Designing a minibinder for a RelE/ParE family toxin

The target is a type II toxin-antitoxin system RelE/ParE family toxin from the Telluria group.

Target sequence: MCAASVKQAKRTVRWSAAAQRALDQTMAHINAQDYSTGLLVLQRVSKVIDLLSTQPDIGTPTYLPALRRYPVPKTGHTIEYRVTANDIVIVR

Starting binder sequence: SPQEEVDRLMFRLILLMIQLLQVMNRHGPAAHKGPARERAESLIAQIEEVIRQLRERVPGSPSFRALVKIFKAIMKEYDELGKQN

Co-folded model of the target and the binder:
């Protein structure tokens, strides 16, 4: 049981301080206009984060080797993230 | 500072709601059963505590009020998953 987790690994998702501020600002901006759009954005972000936690290589590589990008469908937003051995770090 | 604490609580609220949505996405109606239900109930309890703390600090904040509306919508969806037997 314990040994099997090494490769199956759903990585822990962490958010940089910059990404935390960006998400708060994005949500504040959206919520000032329409909370139903805010719900939709959160739903799509949650699906992307879940996908990246198990398939981190699907994002587009950037000039920075560890840094990748993945679009959040139909929102106009892009998640930038870094893959470590145990974690996905949301940078944006 | 007091503003930094509000900012941390706001992000924590958003993060917890994302985690609850992830449980719902992964399990669908099964989010009302077994370990998934336990996880969802734990997340809901944590969300409610963060909302309580934010209400004490910034009850009139439009951003806070909007997040509460989003949480209520998430709860409506969660409850509806349980009705699809």
């Amino acid at each position: 049981m314990c040994a099997a987790s090494v490769k199956q690994a759903k990585r822990t998702v962490r958010w940089s301080a910059a990404a935390q501020r960006a998400l708060d600002q994005t949500m504040a901006h959206i919520n000032a206009q329409d909370y139903s759009t805010g719900l939709l954005v959160l739903q799509r972000v949650s699906k992307v984060i879940d996908l990246l936690s198990t398939q981190p290589d699907i994002g587009t590589p950037t000039y920075l080797p560890a840094l990748r990008r993945y679009p959040v469908p139909k929102t106009g937003h892009t998640i930038e993230y870094r893959v470590t051995a145990n974690d996905i770090v949301i940078v944006r | 500072s007091p503003q930094e604490e509000v900012d941390r609580l706001m992000f924590r609220l958003i993060l917890l709601m994302i985690q609850l949505l992830q449980v719902m996405n992964r399990h669908g109606p099964a989010a009302h059963k077994g370990p998934a239900r336990e996880r969802a109930e734990s997340l809901i309890a944590q969300i409610e505590e963060v909302i309580r703390q934010l209400r004490e600090r910034v009850p009139g904040s439009p951003s806070f009020r909007a997040l509460v509306k989003i949480f209520k919508a998430i709860m409506k969806e969660y409850d509806e998953l349980g009705k699809q037997n």

All structures and binding effects described here are computed predictions, and none has been measured.

What happens when the binder mutates isoleucine 18 to glutamine and alanine 73 to threonine?

Result: predicted affinity decreases sharply. In the parent sequence, meaning the best design so far, Ile18 rests against the target's Leu42 and Ser46, while Ala73 grazes its Leu39. The variant cannot be placed reliably on the target. A polar amide probably suits the greasy Leu42 poorly, though neither mutation is tested alone.

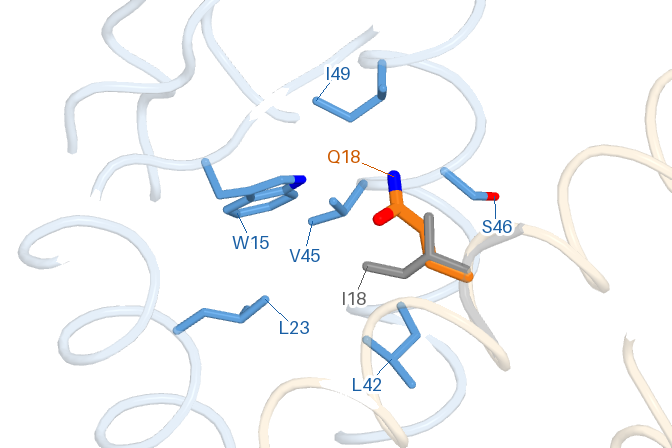
Isoleucine 18 to glutamine, overlaid on the parent's pose, with the old side chain gray, the new one orange, and target residues including Leu42 and Ser46 blue. Only one of the repeated predictions is pictured each time, with dashes for its possible hydrogen bonds; the text follows the consensus of the predictions, so the two can differ.

How about phenylalanine 11 to leucine, leucine 15 to valine, glutamine 22 to glutamate and leucine 67 to valine?

Result: this variant scores below the parent sequence, and its pose is uncertain. The parent's Phe11 covers target Trp15, Gln20, Leu23 and Asp24, whereas its Leu15 and Leu67 make only glancing contact. Its Gln22 hydrogen-bonds to the backbone of target Ser46 and lies against Asp50, which might repel a glutamate.

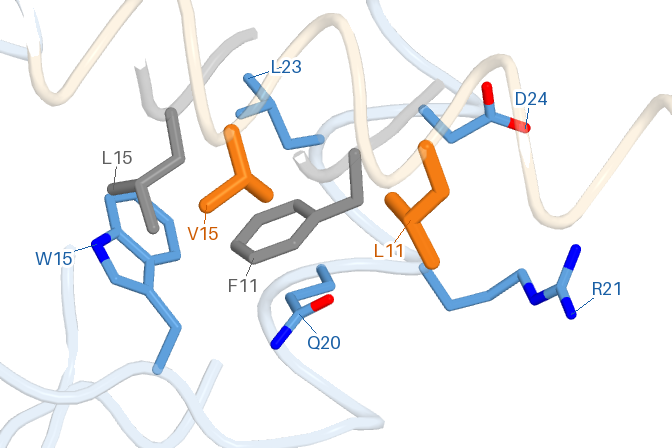
Phenylalanine 11 to leucine and leucine 15 to valine, near target Trp15, Gln20, Leu23 and Asp24.

What follows from alanine 66 to proline with isoleucine 70 to phenylalanine?

Result: the pair is predicted to diminish binding. On the binder's third helix, Ala66 meets target Asn31, and Ile70 fits against target Tyr35, Gly38 and Leu39. Proline may distort the helix and phenylalanine may crowd the site, but no dependable pose emerges to confirm either idea.

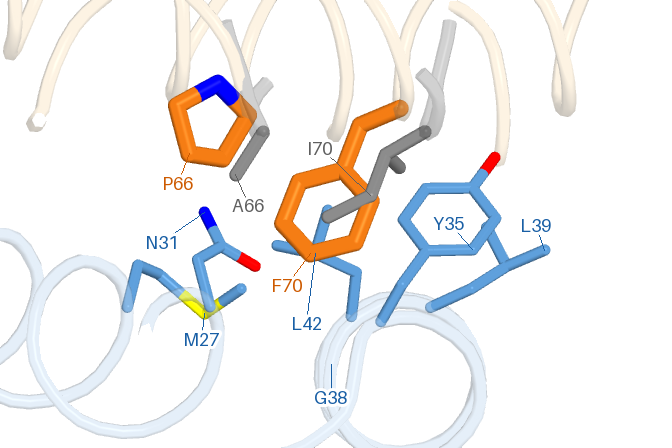
Alanine 66 to proline and isoleucine 70 to phenylalanine, with target Asn31, Tyr35, Gly38 and Leu39.

And isoleucine 70 to leucine, on its own?

Result: it underperforms in silico, with no convincing placement on the target. Leucine matches isoleucine in size and greasiness but branches one carbon farther out. This suggests that the surface formed by target Tyr35, Gly38 and Leu39 is sensitive to shape.

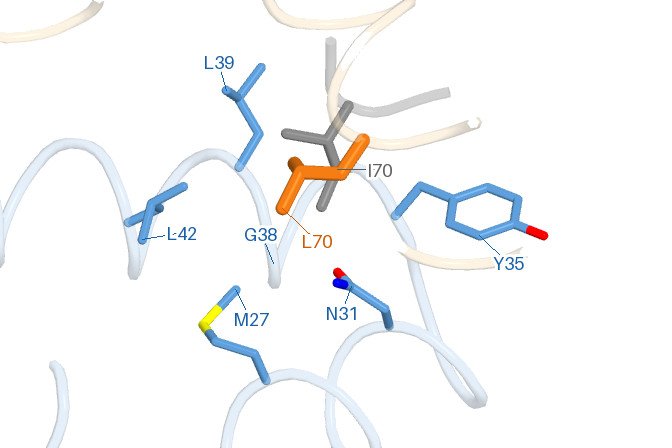
Isoleucine 70 to leucine, beside target Tyr35, Gly38 and Leu39.

What does leucine 21 to arginine do?

Result: the variant scores far below the parent sequence. Leu21, on the binder's first helix, lies against target Leu42 and Gln43. With arginine, the binding arrangement is unresolved. The likely cost is forcing a long, charged side chain against a hydrophobic surface.

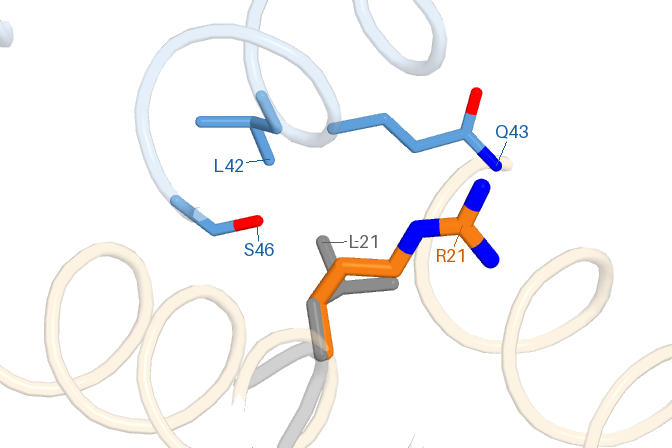
Leucine 21 to arginine, overlaid on the parent's pose, with target Leu42, Gln43 and Ser46.

What if isoleucine 14 to valine, arginine 26 to phenylalanine, alanine 66 to isoleucine and alanine 73 to arginine arrive together?

Result: predicted affinity decreases greatly, and no trustworthy pose remains. Valine offers less reach than the binder's Ile14 toward target Leu23 and Met27. Phenylalanine cannot keep Arg26's salt bridge to target Asp50, although it removes a positive charge near target Lys10. The other mutations add bulk by target Asn31 and Leu39. Any of these could contribute.

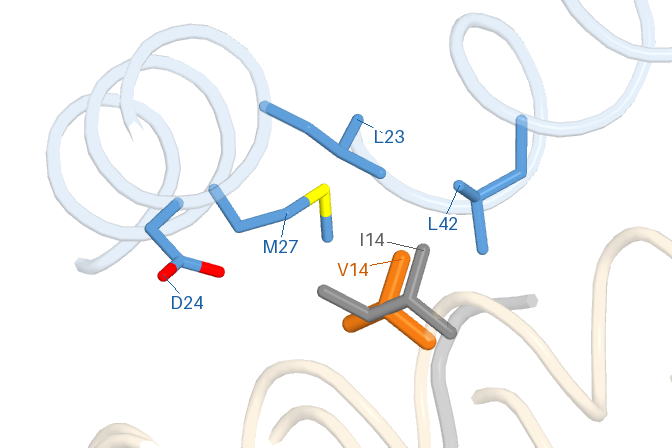
Isoleucine 14 to valine, near target Leu23, Asp24, Met27 and Leu42.

How does methionine 10 to arginine fare?

Result: it is predicted to boost binding, and this variant becomes the parent sequence. Met10, on the binder's first helix, only brushes target Asp24, whereas Arg10 forms a salt bridge with it. Since nothing else is mutated, this pairing of opposite charges is the probable explanation.

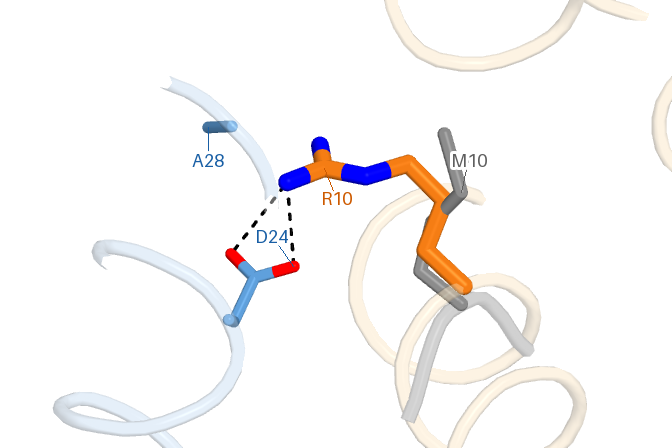
Methionine 10 to arginine, with target Asp24 and Ala28.

What comes of lysine 69 to leucine plus glutamate 77 to tyrosine?

Result: predicted affinity is about the same, so neither is kept. Binder Leu69 retains lysine's contact with target Tyr35 and adds Ala32. Binder Tyr77 gives up glutamate's hydrogen bond to target Gln43 and merely skims it. A gain may offset a loss, or both may matter little.

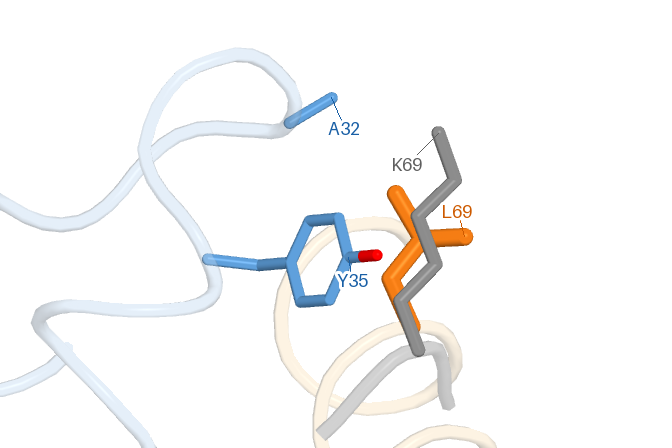
Lysine 69 to leucine, beside target Ala32 and Tyr35.

Where do isoleucine 14 to methionine and serine 63 to arginine lead?

Result: the variant outperforms the parent sequence in silico, and both mutations carry forward. Binder Met14 lies on target Leu23 and Met27, as isoleucine does. On the third helix, Ser63 has no lasting target contact, but Arg63 forms a salt bridge with target Asp24 and touches Ala28 and Ile30. Both the new charge pair and methionine's flexible fit could help, and their shares cannot be separated.

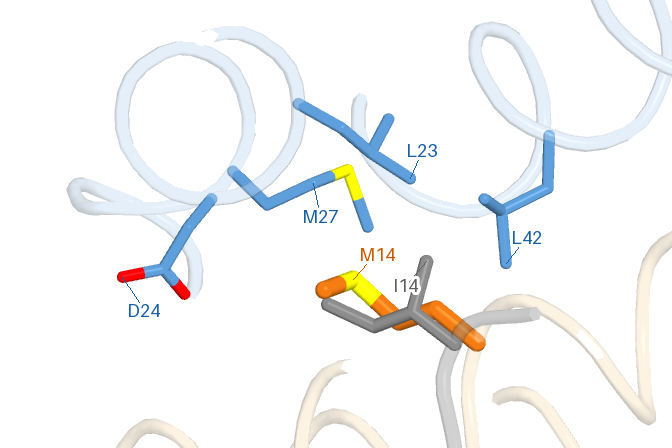
Isoleucine 14 to methionine, with target Leu23, Asp24, Met27 and Leu42.

What would you expect from leucine 21 to alanine, arginine 63 to asparagine, alanine 66 to glycine and isoleucine 70 to phenylalanine?

Result: the set is predicted to diminish binding severely, leaving no reliable pose. Alanine offers target Leu42 less surface, asparagine lacks the charge to pair with target Asp24, and glycine can loosen the binder's helix beside target Ile30 and Asn31. Phenylalanine again changes the shape facing target Tyr35. Several costs may be adding up.

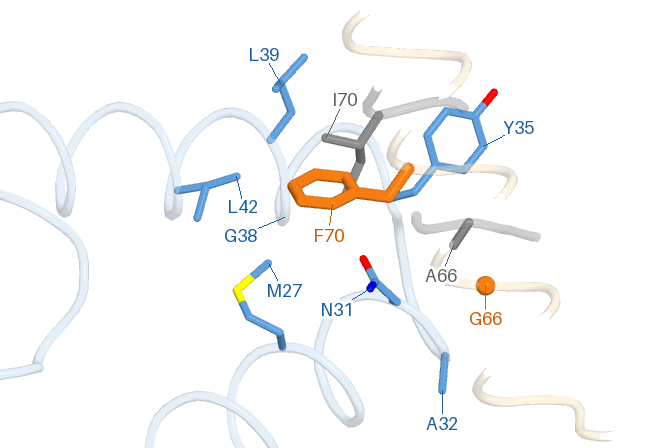
Isoleucine 70 to phenylalanine and alanine 66 to glycine, near target Asn31, Tyr35, Gly38 and Leu39.

What is the effect of arginine 65 to lysine?

Result: the variant scores level with the parent sequence, which stays. Both side chains are positive, and neither engages the target consistently from this spot on the binder's third helix.

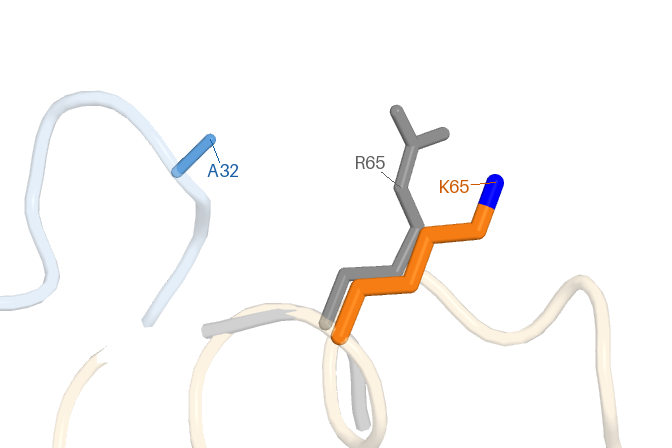
Arginine 65 to lysine, with target Ala32.

And lysine 69 to arginine?

Result: predicted binding hardly moves, and the mutation is set aside. Either binder residue leans on target Ala32 and Tyr35, so the larger charged group appears to add little.

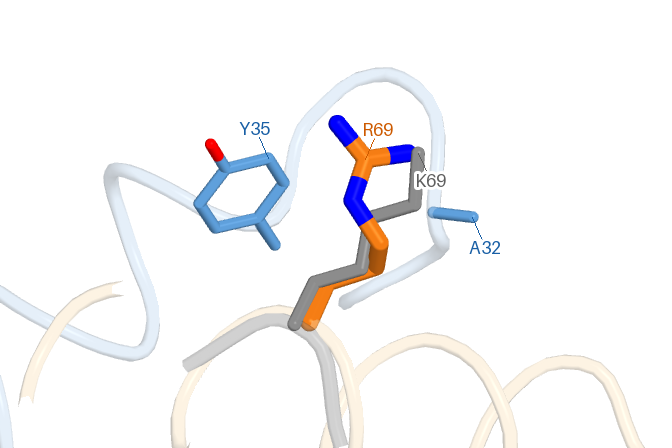
Lysine 69 to arginine, beside target Ala32 and Tyr35.

How does aspartate 7 to glutamate with glutamate 41 to glutamine compare?

Result: it performs much like the parent sequence in silico and is not adopted. Binder Asp7 sits near the similarly negative target Asp24, while Glu7 has no persistent contact. Easing that repulsion might be expected to help, so the contacts leave the tie unexplained. Position 41, on the binder's second helix, has no regular target partner either way.

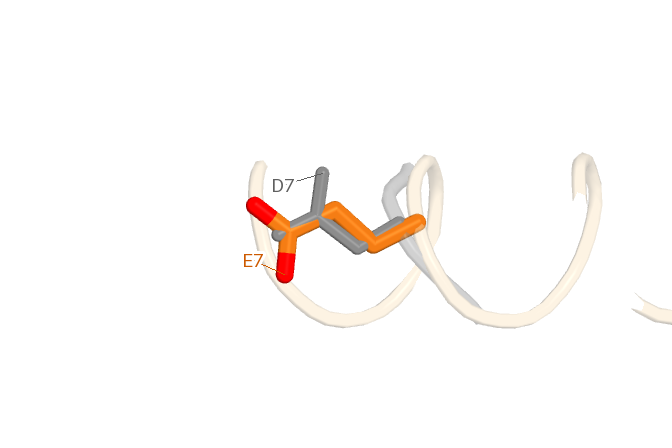
Aspartate 7 to glutamate, with no target residue near enough to draw.

What about leucine 15 to glutamate?

Result: predicted affinity holds steady, and leucine stays. Binder Leu15 rests on target Trp15, which Glu15 scarcely reaches. That contact seems dispensable, and a charge is tolerated here, unlike the arginine at binder position 21.

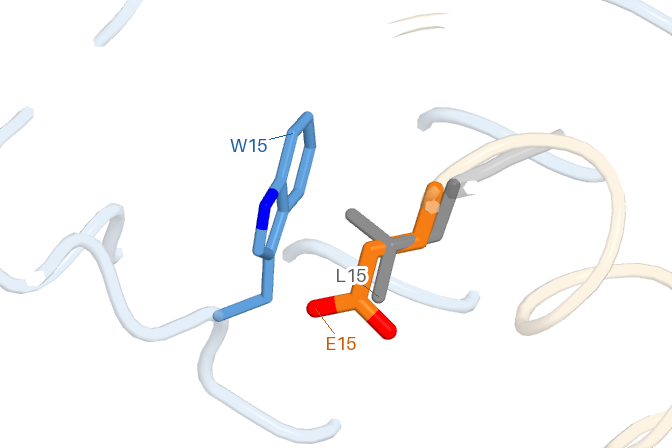
Leucine 15 to glutamate, next to target Trp15.

What happens when aspartate 7 to glutamate joins lysine 69 to arginine?

Result: the combination scores about even with the parent sequence and is not retained. Binder Glu7 again avoids target Asp24. Binder Arg69 keeps its contacts with target Ala32 and Tyr35 and now hydrogen-bonds to the Ala32 backbone. Such a bond may gain little if it merely replaces one with water.

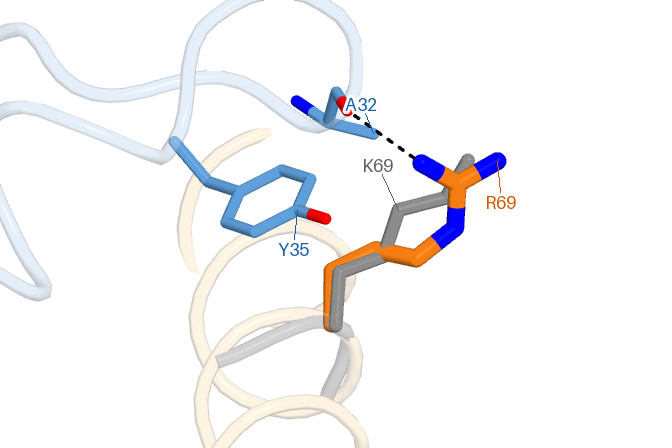
Lysine 69 to arginine, with target Ala32 and Tyr35.

How do phenylalanine 11 to arginine, glutamine 22 to alanine, glutamate 41 to lysine and alanine 66 to methionine fare together?

Result: predicted affinity increases, and all four are kept. Binder Arg11 gives up phenylalanine's contacts with target Trp15 and Leu23, lies along Gln20 and Arg21, and forms a salt bridge with Asp24. Binder Ala22 hydrogen-bonds to target Ser46 through its own backbone, replacing glutamine's bond. Binder Met66 meets target Ala32 and Tyr35 instead of alanine's partners, Ile30 and Asn31, while position 41 still makes no sustained contact.

Other contacts shift too. Binder Leu15 reaches target Gln20, binder Ile18's backbone hydrogen-bonds to target Ser46, and binder Arg63 hydrogen-bonds to the backbone of target Asp24. Meanwhile, binder Met17 leaves target Leu42, and binder Asn25 loses its bond to target Ser46. No single mutation can claim the gain, but position 11 evidently need not be aromatic.

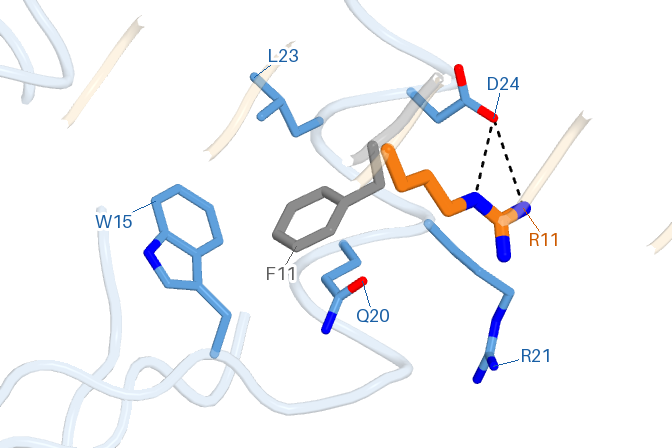
Phenylalanine 11 to arginine, among target Trp15, Gln20, Arg21, Leu23 and Asp24.

This variant is the best overall and scores far above the starting design in silico. It carries Arg10, Arg11, Met14, Ala22, Lys41, Arg63 and Met66, and its interface is modelled with confidence.

Final binder sequence: SPQEEVDRLRRRLMLLMIQLLAVMNRHGPAAHKGPARERAKSLIAQIEEVIRQLRERVPGSPRFRMLVKIFKAIMKEYDELGKQN

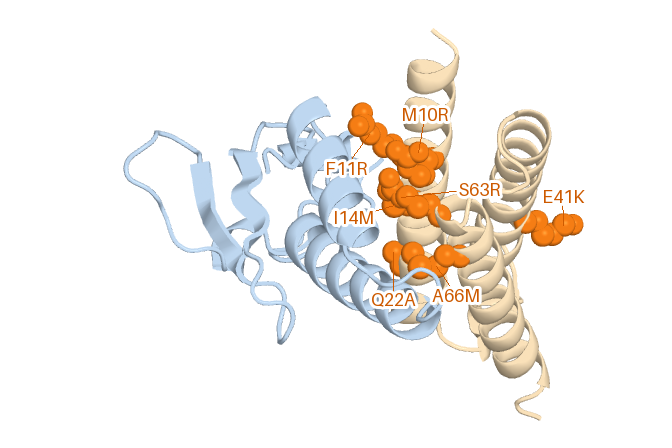
The whole final complex, with the target pale blue, the binder pale orange, and side chains that differ from the start as orange spheres.

So what does this target want from a binder? The predictions favor a well-fitted hydrophobic core: binder Met14 on target Leu23 and Met27, binder Ile18 and Leu21 on target Leu42, and binder Ile70 and Ile74 on target Leu39. They also favor positive charge around target Asp24, supplied by binder Arg10, Arg11 and Arg63, although only Arg10 is tested alone. The best model also places binder Met66 against target Tyr35 and keeps binder Arg26 paired with target Asp50. Binder positions 7, 15, 41, 65, 69 and 77 appear to allow some latitude.

The predictions argue most directly against arginine at binder position 21 and even the subtle change to leucine at 70. With less certainty, because these mutations come in groups, they disfavor a polar residue at 18, smaller side chains at 14 and 21, glutamate at 22, phenylalanine at 26 or 70, proline or glycine at 66, and added bulk at 73.